The surface of a β-sheet poses a chemical problem for a binder. It offers little to reach into, so nonpolar side chains must be covered at close range, and polar groups stripped of water need new partners. The target here is a bacterial SHSP (small heat shock protein) domain-containing protein, and the binder is a nanobody.

Target: MEKTKLVPPVDVYETGDKYILVLDMPGADKEKIEVTAENEKLTVKGTAAVVSEEWTPLSSEFALGDYFREFTIGHKIDQEKIDAKYDNGVLTVELGKSELAKPRKIEVKLN

Starting nanobody: DVQLVESGGGLVQPGGSLRLSCAASESILSLPLIAWYRQGPGEQRELVAVIFNDDDIIYADSVKGRFTISRDNAKNMVYLLMSNLRPEDTAVYYCNRSRRSPWGQGTQVTVSS

Residues are numbered sequentially along each chain, not by an antibody scheme. Every structure and every change in binding is a computed prediction, unconfirmed by experiment. Each step modifies the best design so far, called the reference, and is compared with it.

## Step 1: R99P

The starting nanobody has no reliable placement on the target, so Arg99, in its CDR3 loop, has no assignable contacts. The change is R99P, and the predicted hold is neither tighter nor looser. The variant cannot be placed either, and the reference stands.

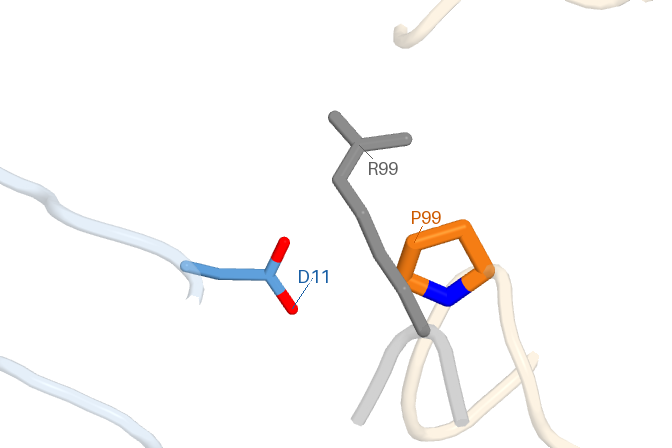
R99P is shown near target Asp11, with the old side chain gray, the new one orange and the target blue. In every panel, a dashed line is a polar contact in that particular model; only those that persist from model to model count as bonds in the text.

## Step 2: R100Y

Neighboring Arg100 also has no defined partners. Swap in R100Y and the nanobody is predicted to bind more strongly. A defined complex appears, with Tyr100 lying against target Pro9, Asp11, Val22 and Asp24. A flat ring probably covers this partly nonpolar patch better than a flexible, charged chain does. This variant becomes the reference.

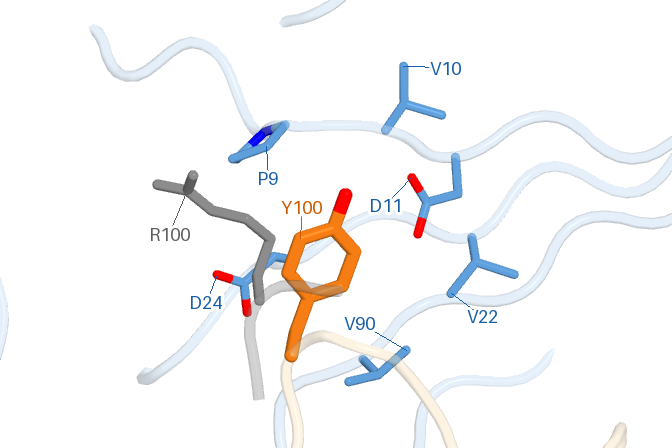
R100Y is shown with target Pro9, Asp11, Val22 and Asp24.

## Step 3: L29A/P32S/S98T

In CDR1, Leu29 has no consistent contact and Pro32 rests on target Thr92. In CDR3, Ser98 grazes target Val22 and Val90. What L29A/P32S/S98T does to predicted binding is strengthen it greatly, and all three substitutions are carried forward.

Ser32 hydrogen-bonds to target Asp87 and Thr92, with a further backbone bond to Asp87. Thr98 packs against Val90, while Ala29 stays out of contact. The nanobody also shifts: its Glu26 and Leu31 reach target Asn88, its Leu33 meets Val22, and Tyr100 leaves Asp11 and Val22. Serine offers a hydroxyl and a backbone NH that proline lacks, which may help, but the credit cannot be divided.

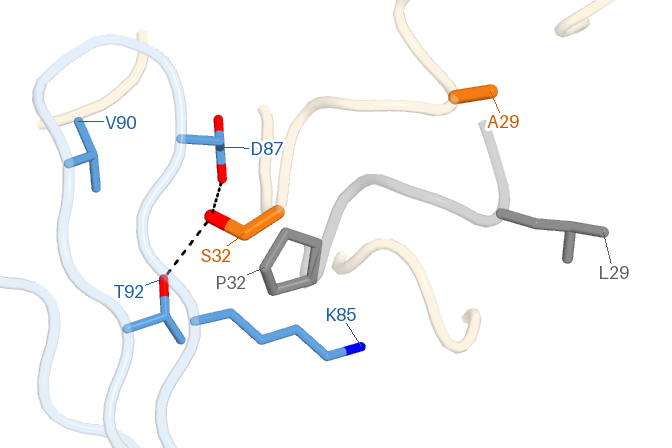
P32S and L29A are shown with target Lys85, Asp87, Val90 and Thr92.

## Step 4: S30L/V50T/S101I

Binder Ser30 brushes target Asp87 and Asn88, Val50 in CDR2 packs against Tyr13, and Ser101 hydrogen-bonds to Asp24. Following S30L/V50T/S101I, the modelled complex is less stable, so the reference stays.

Thr50 adds a hydrogen bond to Tyr13, and binder Arg97 gains bonds to the target backbone. However, Ile101 cannot bond to Asp24, Leu30 scarcely reaches Asp87, and Leu31 leaves Asn88. The losses apparently outweigh the gains.

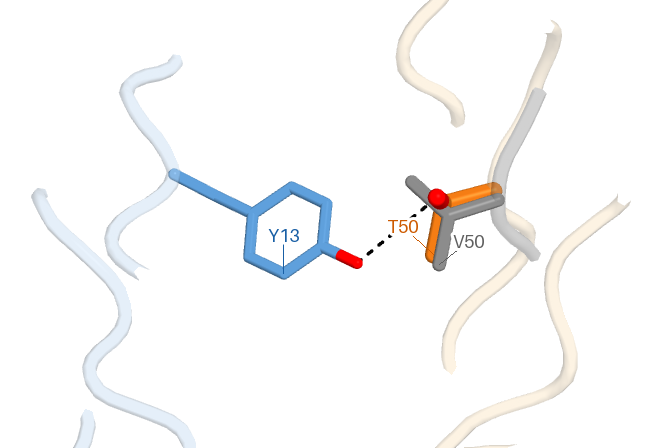
V50T is shown with target Tyr13.

## Step 5: L33N

Binder Leu33 packs against target Val22. The change is L33N, and the predicted hold is far looser, with no reliable placement remaining. Asparagine is close to leucine in size, so polarity is the likely cause: an amide gives up water and receives no hydrogen bond from a valine side chain. Leucine is retained.

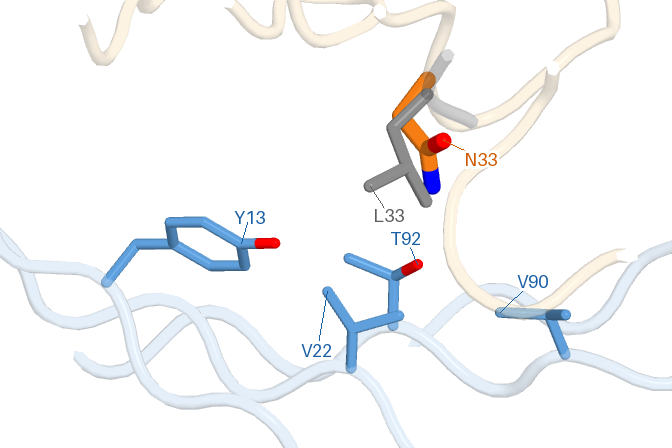
L33N is shown with target Tyr13, Val22, Val90 and Thr92.

## Step 6: I58V

Binder Ile58 lies against target Tyr13. Swap in I58V and the nanobody is expected to bind much like the reference, which is kept. Valine still reaches the ring, suggesting that the extra carbon matters little. The bond from binder Ser101 to target Asp24 also disappears without evident cost.

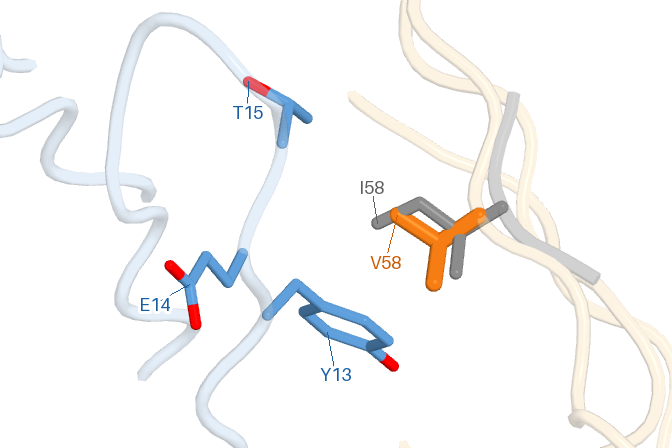
I58V is shown with target Tyr13, Glu14 and Thr15.

## Step 7: I58L/R97K/Y100R

Besides Ile58 on Tyr13, this step alters Arg97, which forms a salt bridge with target Asp87 and touches Val90, and Tyr100, which covers Pro9 and Asp24. What I58L/R97K/Y100R does to predicted binding is weaken it severely, and the variant is discarded.

No dependable complex forms. Reversing step 2 is a plausible cause, although lysine's shorter reach and leucine's different branching may contribute.

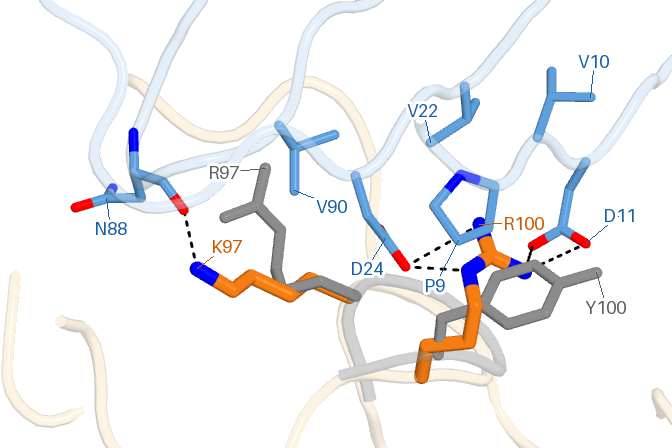
Y100R and R97K are shown with target Pro9, Asp11, Asp24 and Val90.

## Step 8: F52M/D56E/Y100M

Binder Phe52 packs against target Tyr13 and Ile20, Asp56 pairs with Lys18, and Tyr100 covers Pro9 and Asp24. Following F52M/D56E/Y100M, the computed complex is much less stable, leaving the reference in place.

The position of the nanobody becomes uncertain. Flexible methionines may be poor replacements for two rigid rings, but the longer acid at 56 could share the blame.

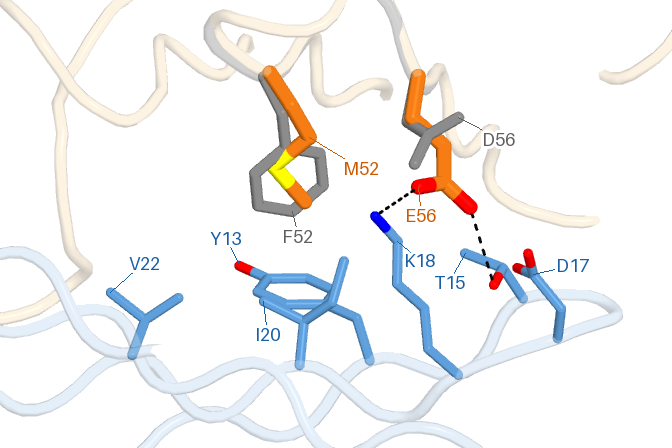
D56E and F52M are shown with target Tyr13, Lys18 and Ile20.

## Step 9: S32K/L33I/D54S

Binder Ser32 bonds to target Asp87 and Thr92, and Leu33 touches Val22. Asp54 pairs with target Lys18 but lies near the like charge of Glu94. The change is S32K/L33I/D54S, and the predicted hold is far looser. None is kept.

Lys32 gains a salt bridge to Glu94, and Ile33 touches both Tyr13 and Val22. Yet the hydrogen bonds at position 32 vanish, and Ser54 only skims Lys18. The new ion pair probably cannot repay those losses.

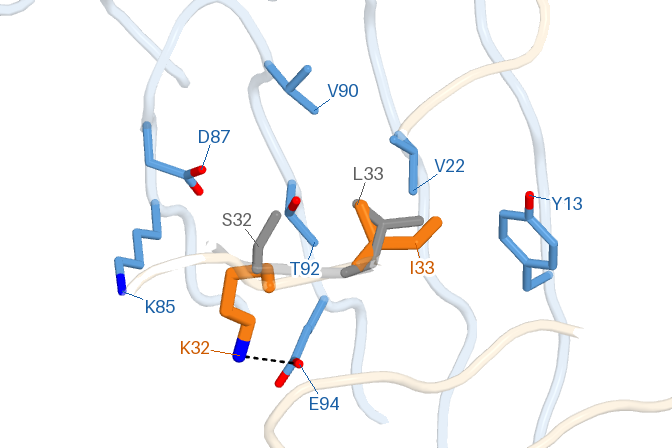
S32K and L33I are shown with target Tyr13, Val22, Asp87, Thr92 and Glu94.

## Step 10: I34V/N53S/Y100W

Binder Ile34 has no lasting contact, Asn53 grazes target Lys85, and Tyr100 covers Pro9 and Asp24. Swap in I34V/N53S/Y100W and the nanobody ends up a stronger binder in the prediction, becoming the new reference.

Trp100 spreads across target Pro9, Val10, Asp11 and Asp24, while Val34 and Ser53 add no contacts. Binder Arg99 loses its packing and backbone bond with Asp11, and Ser101 its bond to Asp24. The larger ring is the likeliest source of the gain, though it is not tested alone.

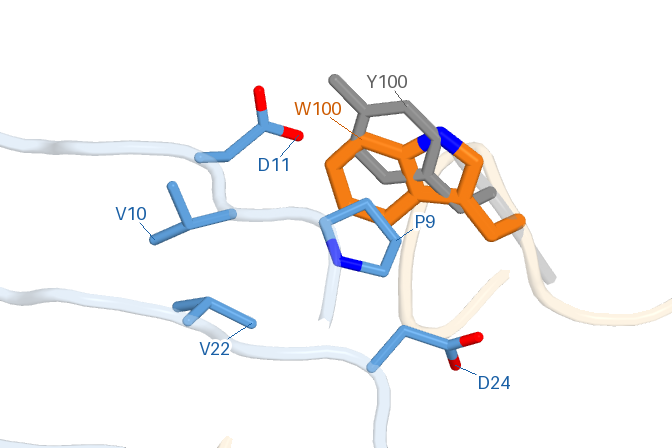
Y100W is shown with target Pro9, Val10, Asp11 and Asp24.

## Step 11: S32A/T98D/S101E

Binder Ser32 bonds to target Asp87 and Thr92, Thr98 rests on Val90, and Ser101 grazes Asp24. What S32A/T98D/S101E does to expected binding is weaken it sharply, so the reference holds.

The variant has no trustworthy placement. Each substitution is suspect: alanine removes a bonding hydroxyl, aspartate brings charge to a valine, and glutamate approaches another acid.

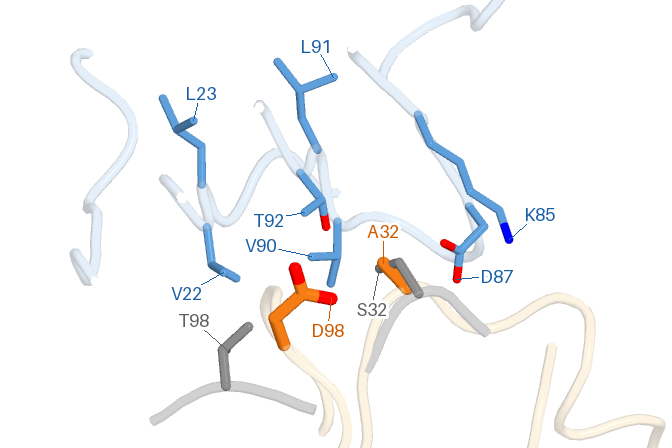
S32A and T98D, laid onto the reference's pose, are shown with target Asp87, Val90 and Thr92.

## Step 12: S32G/W100R/S101G

Here the same two serines change along with Trp100, which covers target Pro9, Val10, Asp11 and Asp24. Following S32G/W100R/S101G, the predicted complex is far less stable, and the variant is set aside.

Arg100 still touches Pro9 and Val10 and forms salt bridges with both aspartates. Gly32 keeps only the backbone bond to Asp87, and Gly101 makes no steady contact. Exposed ion pairs compete with water, which may explain why they fail to offset the lost ring and hydroxyls.

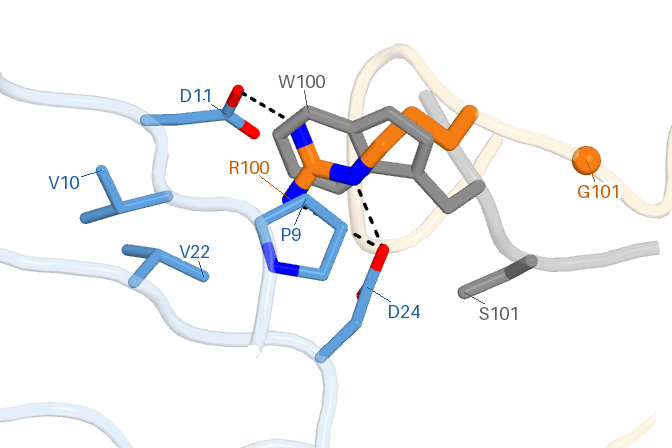
W100R and S101G are shown with target Pro9, Val10, Asp11 and Asp24.

## Step 13: S30G/L31T/W100N

The backbone of binder Ser30 bonds to target Lys85, Leu31 packs against Asn88, and Trp100 covers its four-residue patch. The change is S30G/L31T/W100N, and the modelled hold is much looser. The reference is unchanged.

Gly30 keeps the backbone bond, but Thr31 merely brushes Asp87, and Asn100 reaches only Pro9 and Asp24. The nanobody shifts, breaking the Ser32 side-chain bond to Asp87 and parting Asp56 from target Thr15. The smaller side chains probably cover too little surface.

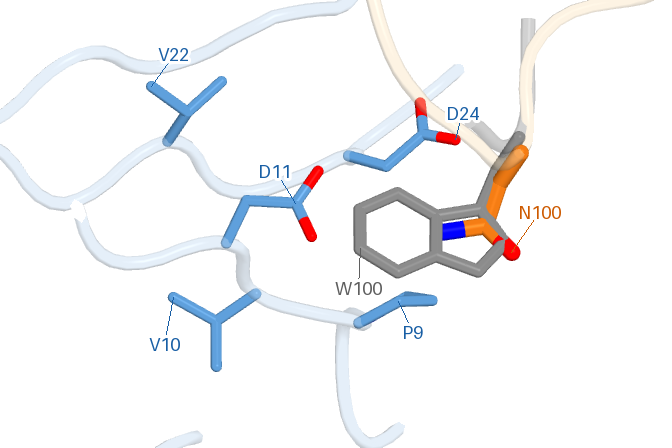
W100N is shown with target Pro9, Val10, Asp11 and Asp24.

## Step 14: S32H

This step isolates binder Ser32, the hydrogen-bond partner of target Asp87 and Thr92. Swap in S32H and the nanobody is predicted to bind more weakly, so serine stays.

His32 leans on target Lys85 and Asp87 but makes none of serine's bonds. New bonds from binder Arg97 to the backbone of Asp87 and Asn88 do not compensate. The ring seems too bulky to reproduce the hydroxyl's geometry.

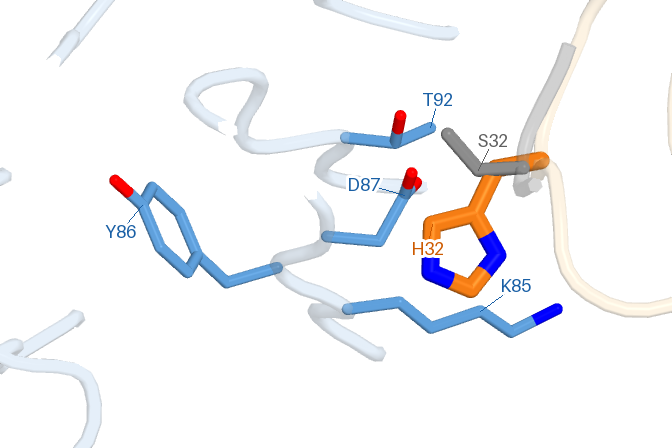
S32H is shown with target Lys85, Asp87 and Thr92.

## Step 15: S32G/V34I/W100G

Binder Ser32 and Trp100 start with the contacts just described, while Val34 has no steady partner. What S32G/V34I/W100G does to computed binding is weaken it greatly, and it is not adopted.

Ile34 remains out of contact, Gly32 retains only its backbone bond, and Gly100 hardly meets Asp24. Binder Ile58 gains contact with target Thr15, and Arg97 again bonds to the target backbone, but removing two interface side chains probably dominates.

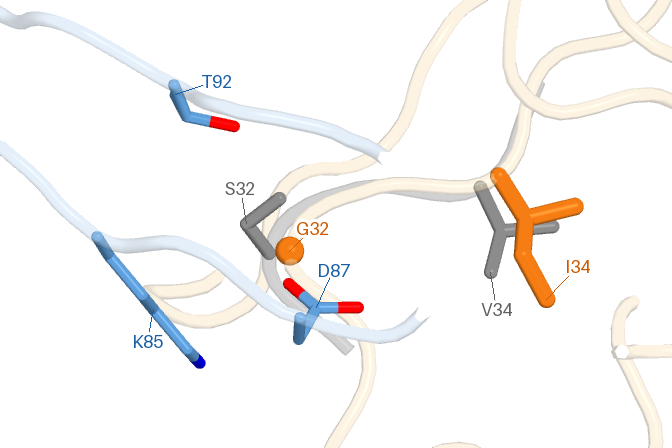
S32G and V34I are shown with target Lys85, Asp87 and Thr92.

## Step 16: E26Q/L33M/T98W

Binder Glu26 grazes target Asn88, Leu33 packs against Val22, and Thr98 against Val90. Following E26Q/L33M/T98W, the complex is predicted to be far less stable, and the reference remains.

Trp98 covers both valines, Met33 touches Tyr13 instead of Val22, and Gln26 loses contact. Although Trp100 gains target Val22 and Leu23, Ser32 loses both bonds to Asp87 and binder Val2 leaves Asn88. The added bulk may push CDR1 from its partners.

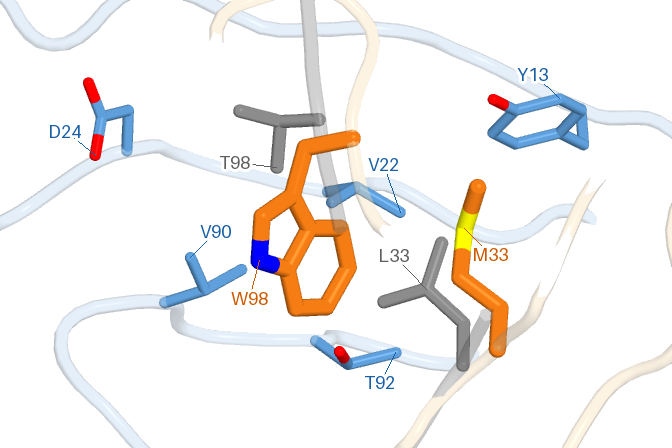
T98W and L33M are shown with target Tyr13, Val22 and Val90.

## Step 17: E26S/F52A/W100L

Binder Glu26 brushes target Asn88, Phe52 lies on Tyr13 and Ile20, and Trp100 covers the patch around Pro9. The change is E26S/F52A/W100L, and the expected hold is far looser, so the reference is kept.

No reliable complex remains. The loss of two aromatic rings is the probable cause, though their separate contributions are unknown.

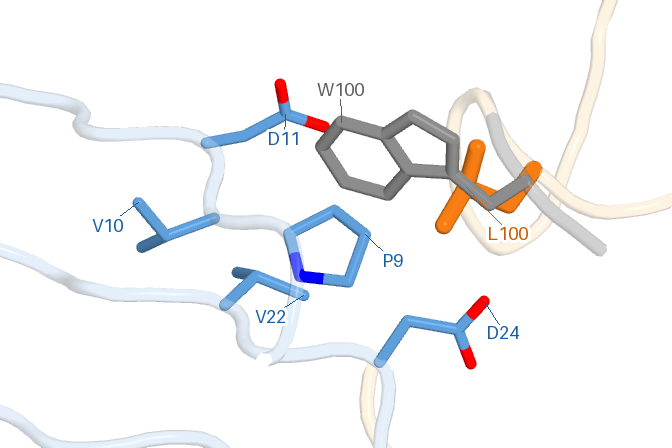
W100L is shown with target Pro9, Val10, Asp11 and Asp24.

## What the target asks of a binder

The best design is that of step 10, which differs from the start by L29A/P32S/I34V/N53S/S98T/R100W. It has a confidently modelled interface and far stronger predicted binding.

Final nanobody: DVQLVESGGGLVQPGGSLRLSCAASESIASLSLVAWYRQGPGEQRELVAVIFSDDDIIYADSVKGRFTISRDNAKNMVYLLMSNLRPEDTAVYYCNRTRWSPWGQGTQVTVSS

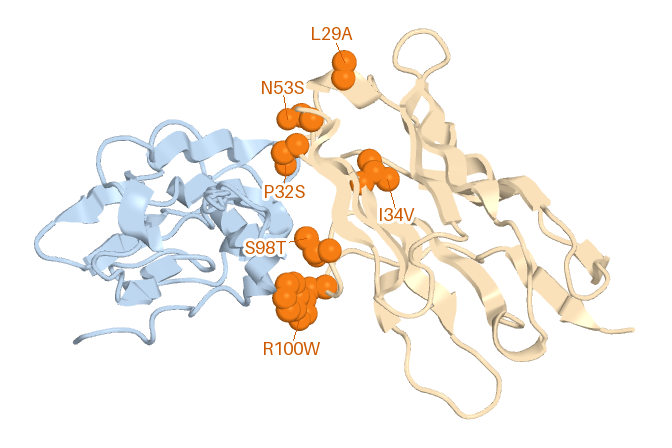
The final complex is shown with the target pale blue, the binder pale orange and the side chains that differ from the start as orange spheres.

The predictions favor a large aromatic ring at binder position 100, over target Pro9, Val10, Asp11 and Asp24. They also favor serine at 32, bonded to Asp87 and Thr92, and nonpolar leucine at 33, against Val22. Single substitutions support the importance of all three positions.

The evidence elsewhere is less direct. Binder Val50, Phe52 and Ile58 gather around target Tyr13, with valine tolerated at 58. Compact Thr98 meets Val90, and Val2 and Leu31 touch Asn88. Salt bridges join binder Asp54 and Asp56 to Lys18, Arg97 to Asp87, and Arg99 to Asp11.

The predictions argue against a polar residue at 33, bulk at 32 and nonaromatic side chains at 100. More tentatively, they discourage charge or bulk at 98 and removal of the ring at 52. On this surface, they favor preserving close packing and well-placed hydrogen bonds over trading either for extra salt bridges.